# Side-chain variants of a minibinder against 3-dehydroquinate dehydratase 1

The site on 3-dehydroquinate dehydratase 1 posed a mixed chemical problem: a strand edge offered backbone groups for hydrogen bonding, while the adjoining helix and loop presented largely nonpolar side chains. An 81-residue minibinder met this surface mainly with its fourth strand and first helix.

Target sequence: MSNIIIVINGPNLNMLGKREPGIYGGKTLKDIENDCVNAGADLGFSVEFRQSNHEGVLVDWLHEAGERAAGVVINPGAYSHTSIALHDAIRAISTPVVEVHISNIHAREEFRHKSMVSPAAKGMICGFGPYGYVMALHALKNITA

Starting binder sequence: MIIVLKLEKNEEGKYVVKTYIDGVFKEEDEVKTKSDLLKVLSKAAKEWYAYEEESKEGSPDSPPGQFLYQNQVDGEPFKLN

Predicted structure:
């Protein structure tokens, strides 16, 4: 059986932590990748970590995961709130998908309160910062065990 | 089945995770560390999985089981060790 988990990050997440460091610190996407690889290895997973601003690329990666991965962690960025294409891609595969958001999307603007992705996913984790990715890997461990 | 896990502070200022299944409160767990969050998630995932295996009442149109794990401590960055 596959032990591959593909972690997929949507638009603008490549900018995480690239703000001026003199005022606020924070993890970069590379830091999160390292956290996921390390936590995944402790769980027996081989983590592949990806980011794209292009919706179609995210769709293609979900299709790929359907054929070769044991699970997906996805932070769809803004596409959570708009993308029927991601919703349908997740429904088209049998691979379990867990959605993650760094912020609590329910405490932000009203247009962020709804996710098109979460109804197709096994679950959603929000508001735990970068640690939410590690939580999602643990959720997948319990789902795939 | 929808499992909702809500991280909150109680009246004593302690962090707790409240677990709801289909809107019905089931239990509350005090959490002091990130490891405690993972233990609560694992327990909920195992209970959710057991429901999926025992679902004799599932219709073809029933949605699959889901979990929602939400940090509801407003205005606070996540700070557990």
């Amino acid at each position: 059986m596959s032990n591959i988990i593909i972690v997929i990050n949507g638009p603008n997440l490549n900018m995480l932590g690239k703000r001026e460091p003199g005022i606020y610190g924070g993890k970069t996407l590379k830091d999160i990748e390292n956290d996921c690889v390390n936590a995944g290895a402790d769980l027996g997973f081989s983590v592949e970590f990806r980011q794209s601003n292009h919706e179609g690329v995210l769709v293609d990666w979900l299709h790929e995961a359907g054929e070769r991965a044991a699970g997906v962690v996805i932070n769809p960025g803004a596409y959570s709130h708009t993308s029927i294409a991601l919703h349908d891609a997740i429904r088209a595969i049998s691979t379990p998908v867990v959605e993650v958001h760094i912020s609590n999307i329910h405490a932000r603007e009203e247009f962020r309160h709804k996710s098109m992705v979460s109804p197709a996913a096994k679950g959603m984790i929000c508001g735990f910062g970068p640690y939410g990715y590690v939580m999602a890997l643990h959720a997948l461990k319990n789902i795939t065990a | 089945m929808i499992i909702v896990l809500k991280l909150e502070k109680n009246e004593e200022g302690k962090y707790v995770v409240k677990t709801y299944i289909d809107g019905v409160f089931k239990e509350e767990d005090e959490v002091k560390t990130k490891s405690d969050l993972l233990k609560v998630l694992s327990k909920a995932a195992k209970e959710w999985y057991a429901y999926e295996e025992e679902s004799k009442e599932g219709s073809p149109d029933s949605p699959p089981g889901q979990f929602l794990y939400q940090n509801q401590v407003d205005g606070e960055p996540f700070k557990l060790n």

All structures were computed, and every statement about binding rests on a predicted assessment of the interface rather than a measurement. Each candidate was made by mutating the template, the best binder so far, and was compared with it.

## Gln70Ser

Binder Gln70, on strand 4, hydrogen-bonded to target His106 and lay against Cys126. The serine candidate was a far poorer predicted binder. It could not be placed reliably on the target; serine may have been too short to preserve those contacts.

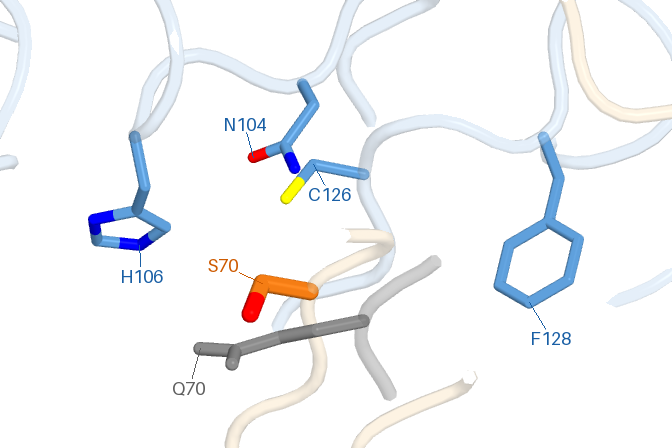
Gln70Ser, with the old side chain gray, the new one orange, and target Asn104, His106, Cys126 and Phe128 blue. Dashes in these pictures mark polar contacts in a single prediction; only those that persist from model to model count as bonds in the text.

## Leu68Ile

On the same strand, Leu68 rested against target Met124. Isoleucine outperformed it in silico and entered the template. The new side chain only grazed Met124, and binder Ser42 lost its hydrogen bond to target Asn142, so the contacts did not explain the gain. Isoleucine's preference for strands may have contributed.

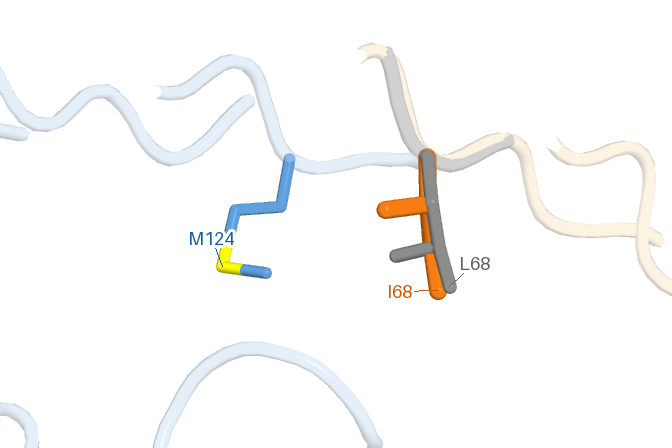
Leu68Ile beside target Met124.

## Lys34Ile and Asn71Val

Lys34, on helix 1, touched target Tyr131. Asn71, on strand 4, hydrogen-bonded to target Asn104, Cys126 and Gly127 and lay against Phe128. This candidate underperformed severely in silico and yielded no trustworthy complex. Losing the side-chain bond to Gly127 was one possible cause, but neither mutation was tested alone.

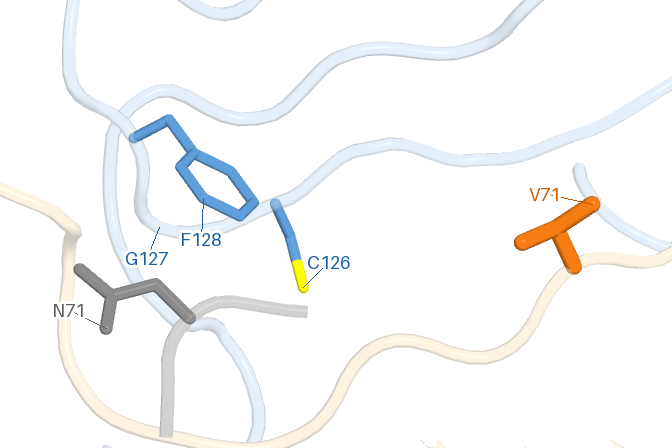
Asn71Val superimposed on the template's pose, with target Cys126, Gly127 and Phe128.

## Tyr49Lys

Tyr49, on helix 1, had no persistent contact with the target. Lysine gave a better predicted binder, which became the template. Its flexible side chain hydrogen-bonded to the backbone of target Ala145, probably adding an anchor at the interface rim.

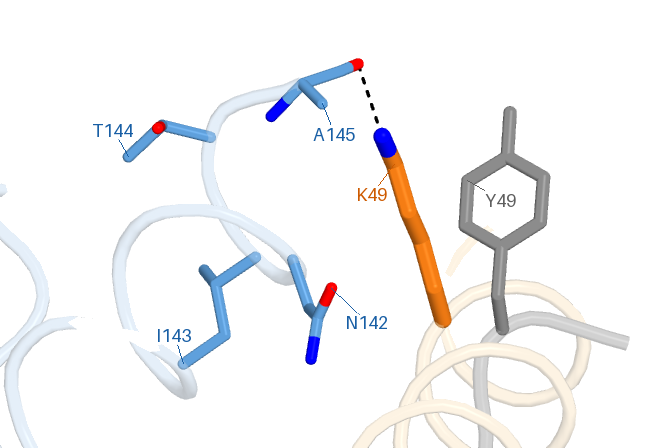
Tyr49Lys near target Asn142, Ile143, Thr144 and Ala145.

## Tyr69Val

Tyr69, on strand 4, paired with the backbone of target Met124 and Cys126 and contacted Ile125, Phe128 and Met135. Predicted binding was essentially unchanged with valine, and the template stood. Valine kept all these partners except Met135, suggesting that the aromatic ring was dispensable.

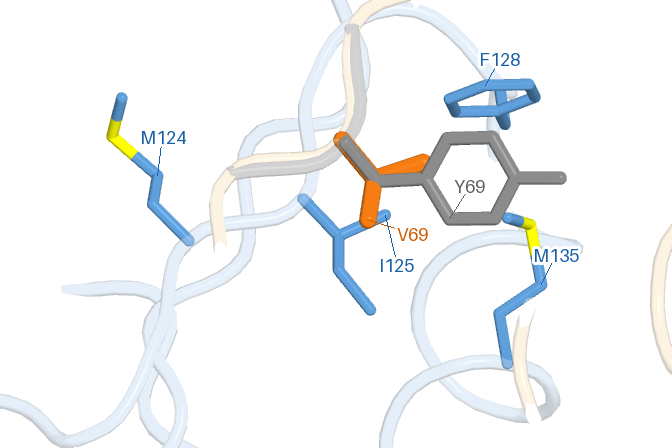
Tyr69Val with target Met124, Ile125, Phe128 and Met135.

## Phe67Tyr and Tyr69Ile

Phe67, on strand 4, sat among target Val98, Lys122, Gly123, Ile125 and Ala139, while binder Tyr69 covered target Ile125, Phe128 and Met135. The pair of mutations produced a much poorer predicted binder. Backbone pairing survived, but Tyr67 packed only against target Ala139 and Ile143, and Ile69 missed Met135. The largely nonpolar pocket may have disfavored a hydroxyl, although that mutation was not isolated.

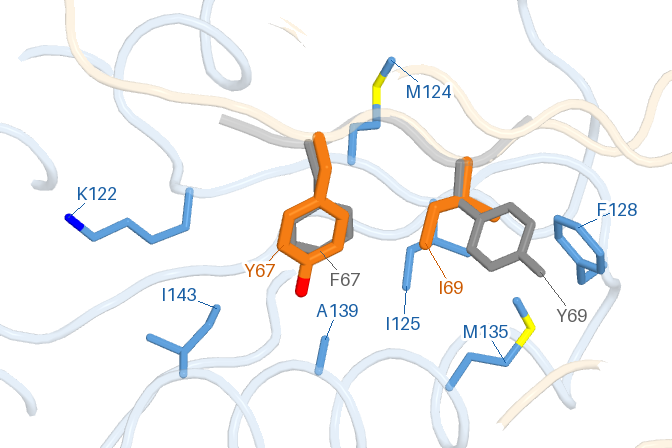
Phe67Tyr and Tyr69Ile with target Lys122, Met124, Ile125, Phe128, Met135, Ala139 and Ile143.

## Leu7Ser

Leu7, on strand 1, leaned on target Phe128. The serine candidate underperformed in silico. Contact with the ring persisted, but a small polar residue probably buried it less effectively than leucine.

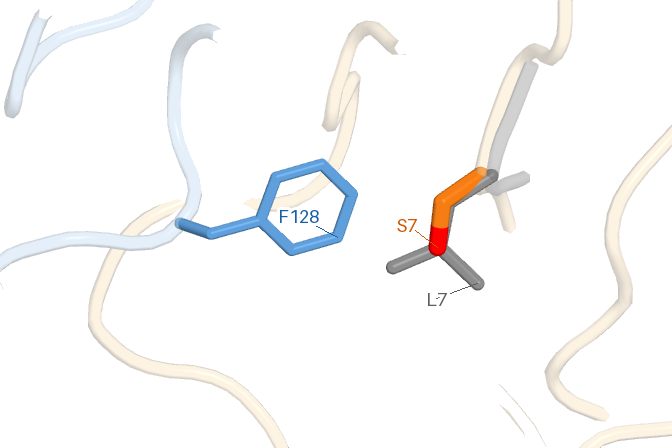
Leu7Ser beside target Phe128.

## Lys34Arg and Leu37Phe

On helix 1, Lys34 touched target Tyr131, and Leu37 met target Phe128 and Met135. The template far outperformed this candidate in silico. Arg34 retained Tyr131 and Phe37 also reached it, but binder Leu38 and Leu41 lost target Met135 and Ala139, respectively. Added bulk may have displaced the helix.

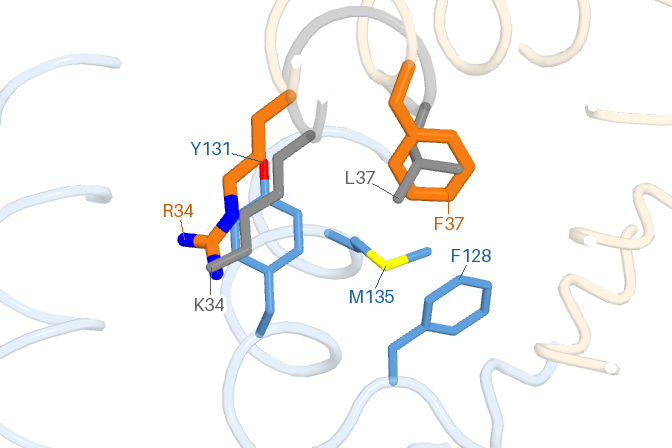
Lys34Arg and Leu37Phe with target Phe128, Tyr131 and Met135.

## Leu37Glu and Gln70Tyr

Leu37 occupied the nonpolar patch at target Phe128 and Met135, and Gln70 hydrogen-bonded to target His106. Replacing both gave a far poorer predicted binder, with no dependable bound arrangement. A buried charge, an ill-fitting ring or both could have been responsible.

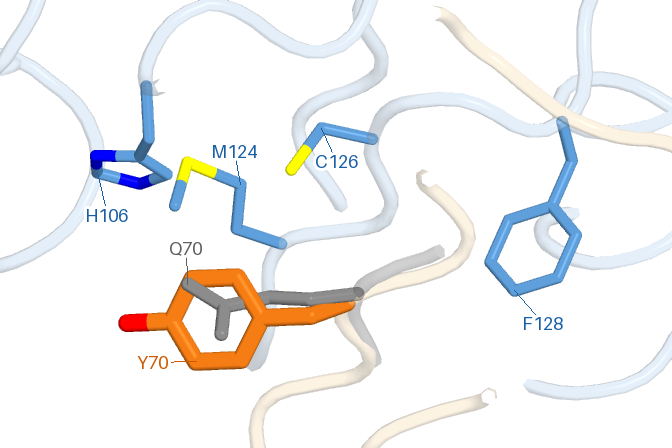
Gln70Tyr superimposed on the template's pose, with target His106, Met124, Cys126 and Phe128.

## Ala45Val and Tyr69Ile

Ala45, on helix 1, touched only target Asn142, while Tyr69 lay over target Ile125, Phe128 and Met135. This candidate outperformed the template in silico, and both mutations were carried forward. Val45 additionally reached target Ala139 and Ile143, and Ile69 kept the tyrosine's partners. Binder Ser42 and Lys46 also engaged target Asn142. Fuller packing between the helices was a plausible reason, though neither mutation could be credited alone.

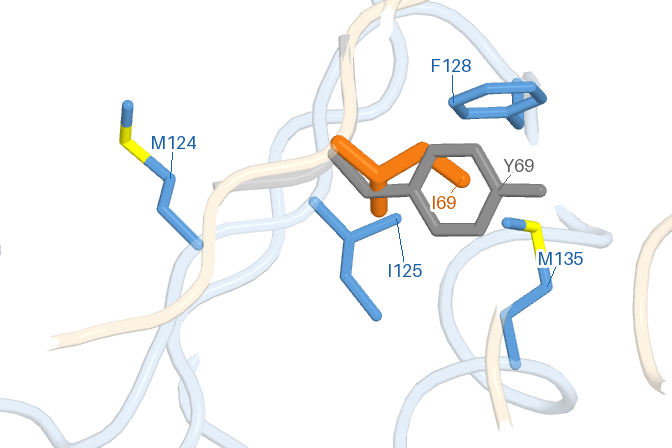
Tyr69Ile with target Met124, Ile125, Phe128 and Met135.

## Trp48Glu and Asn71Tyr

Trp48, on helix 1, covered target Lys122 and Ile143, and the Asn71 side chain bonded to the backbone of target Gly127. The candidate roughly matched the template in silico and was not retained. Binder Glu48 and Glu52 formed salt bridges with target Lys122, while Tyr71 lost the Gly127 bond but stayed against target Gly127 and Phe128. Gains and losses may have cancelled.

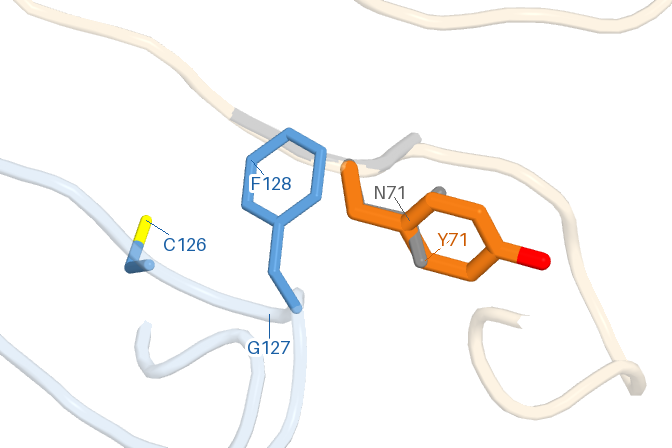
Asn71Tyr with target Cys126, Gly127 and Phe128.

## Val45Arg and Lys49Arg

Val45 nestled against target Ala139, Asn142 and Ile143, and Lys49 bonded to the backbone of target Ile143 and Ala145. The double arginine candidate was a much poorer predicted binder. Arg49 still bonded to the target backbone, but Arg45 lost Ala139, and binder Ser42 and Lys46 released target Asn142. A long, charged residue may have fitted badly between the helices.

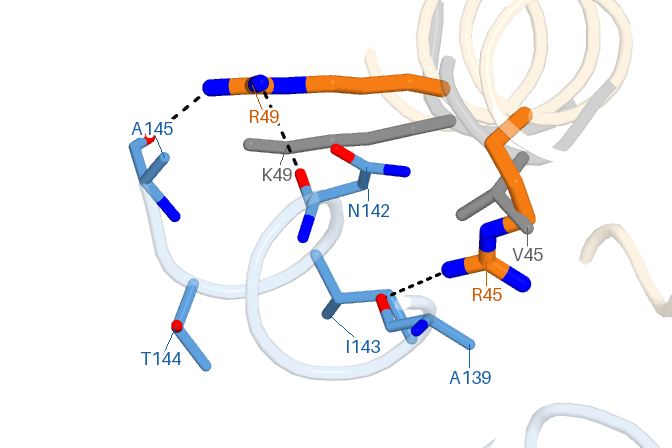
Val45Arg and Lys49Arg with target Ala139 and Asn142 through Ala145.

## Lys46Ile

Lys46, on helix 1, lay against target Asn142. Isoleucine made little difference to predicted binding, so the template kept lysine. The contact remained, suggesting that it did not depend on charge.

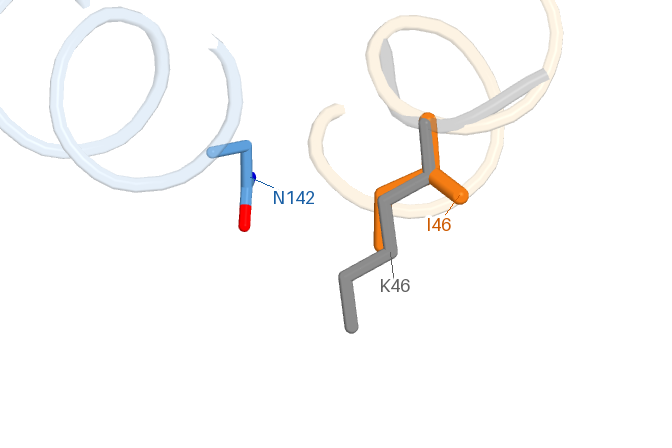
Lys46Ile beside target Asn142.

## Lys34Phe and Phe67Gln

Lys34 contacted target Tyr131, and Phe67 filled the pocket formed by target Val98, Lys122, Gly123, Ala139 and Ile143. In silico, this candidate underperformed by a wide margin. Phe34 added contacts with target Val134 and Met135, whereas Gln67 retained only backbone pairing. Vacating the pocket probably outweighed the extra packing, although the effects were not separated.

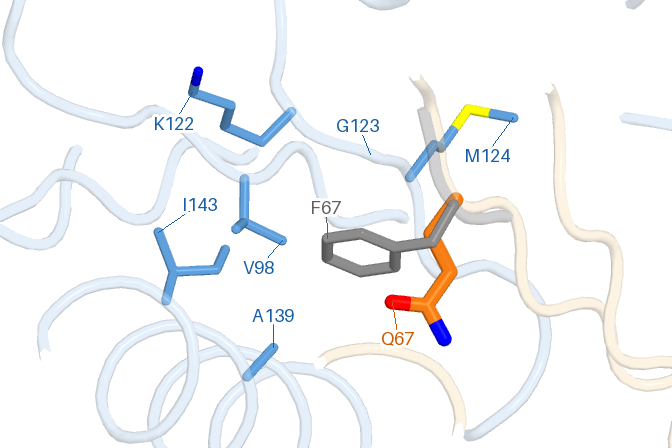
Phe67Gln with target Val98, Lys122, Gly123, Met124, Ala139 and Ile143.

## Asn71Gly

Asn71 lay against target Gly127 and Phe128 and hydrogen-bonded to the former. Glycine made a poorer predicted binder. Its backbone bonds to target Asn104 and Cys126 remained, but the side-chain contacts vanished. Because the Tyr71 candidate had also lacked the Gly127 bond, lost packing or greater flexibility seemed the likelier cause.

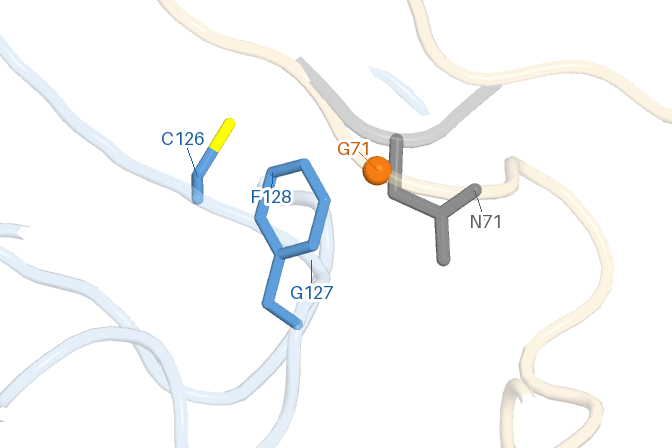
Asn71Gly with target Cys126, Gly127 and Phe128.

## Gln66Lys

Gln66, on strand 4, hydrogen-bonded to the backbone of target Ser118. The lysine candidate performed comparably in silico and was not adopted. Lysine also bonded to Ser118, so either long polar side chain appeared to serve.

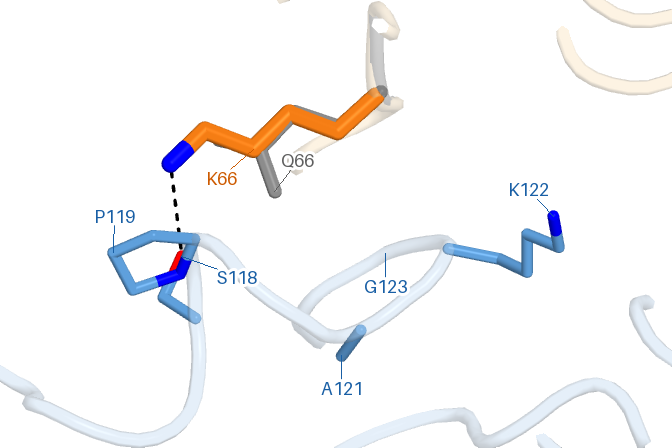
Gln66Lys with target Ser118, Pro119, Ala121, Lys122 and Gly123.

## Leu68Ile, Tyr49Lys, Ala45Val and Tyr69Ile combined

The best design carried these four mutations. It was a far better predicted binder than the starting sequence, and its interface was modelled with confidence.

Final binder sequence: MIIVLKLEKNEEGKYVVKTYIDGVFKEEDEVKTKSDLLKVLSKAVKEWKAYEEESKEGSPDSPPGQFIIQNQVDGEPFKLN

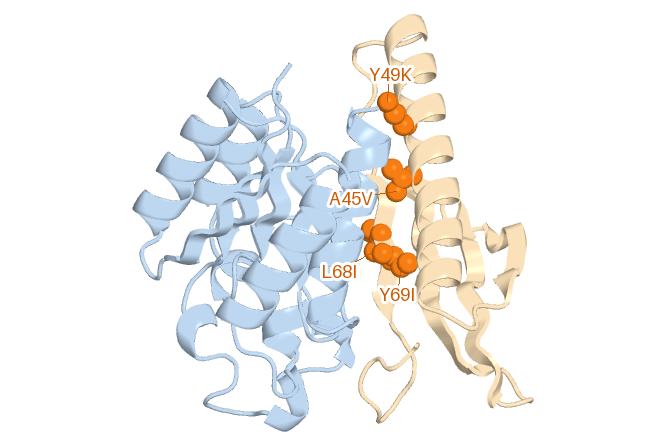
The final complex, with the target pale blue, the binder pale orange and side chains differing from the start as orange spheres.

## What the predictions favored

The predictions favored a binder strand whose positions 67, 69 and 71 paired with the backbone of target Lys122, Met124 and Cys126. Along that strand, they favored phenylalanine in the pocket at 67, isoleucine at 68, a hydrophobic residue at 69, glutamine at 70, and a side chain such as asparagine against the target loop at 71.

Elsewhere on the binder, leucines at 7 and 37 covered target Phe128, and the unvaried Leu38 and Leu41 met target Met135. The best helix placed a compact valine at 45 and a lysine at 49 within reach of the target's terminal backbone. Binder positions 46 and 66 tolerated substitution, as did 48 in one paired change.

The predictions disfavored shrinking binder positions 7, 70 or 71 to serine or glycine. On the weaker evidence of paired mutations, they also argued against polar groups at 67, charge or extra bulk at 37, and a long, charged side chain at 45.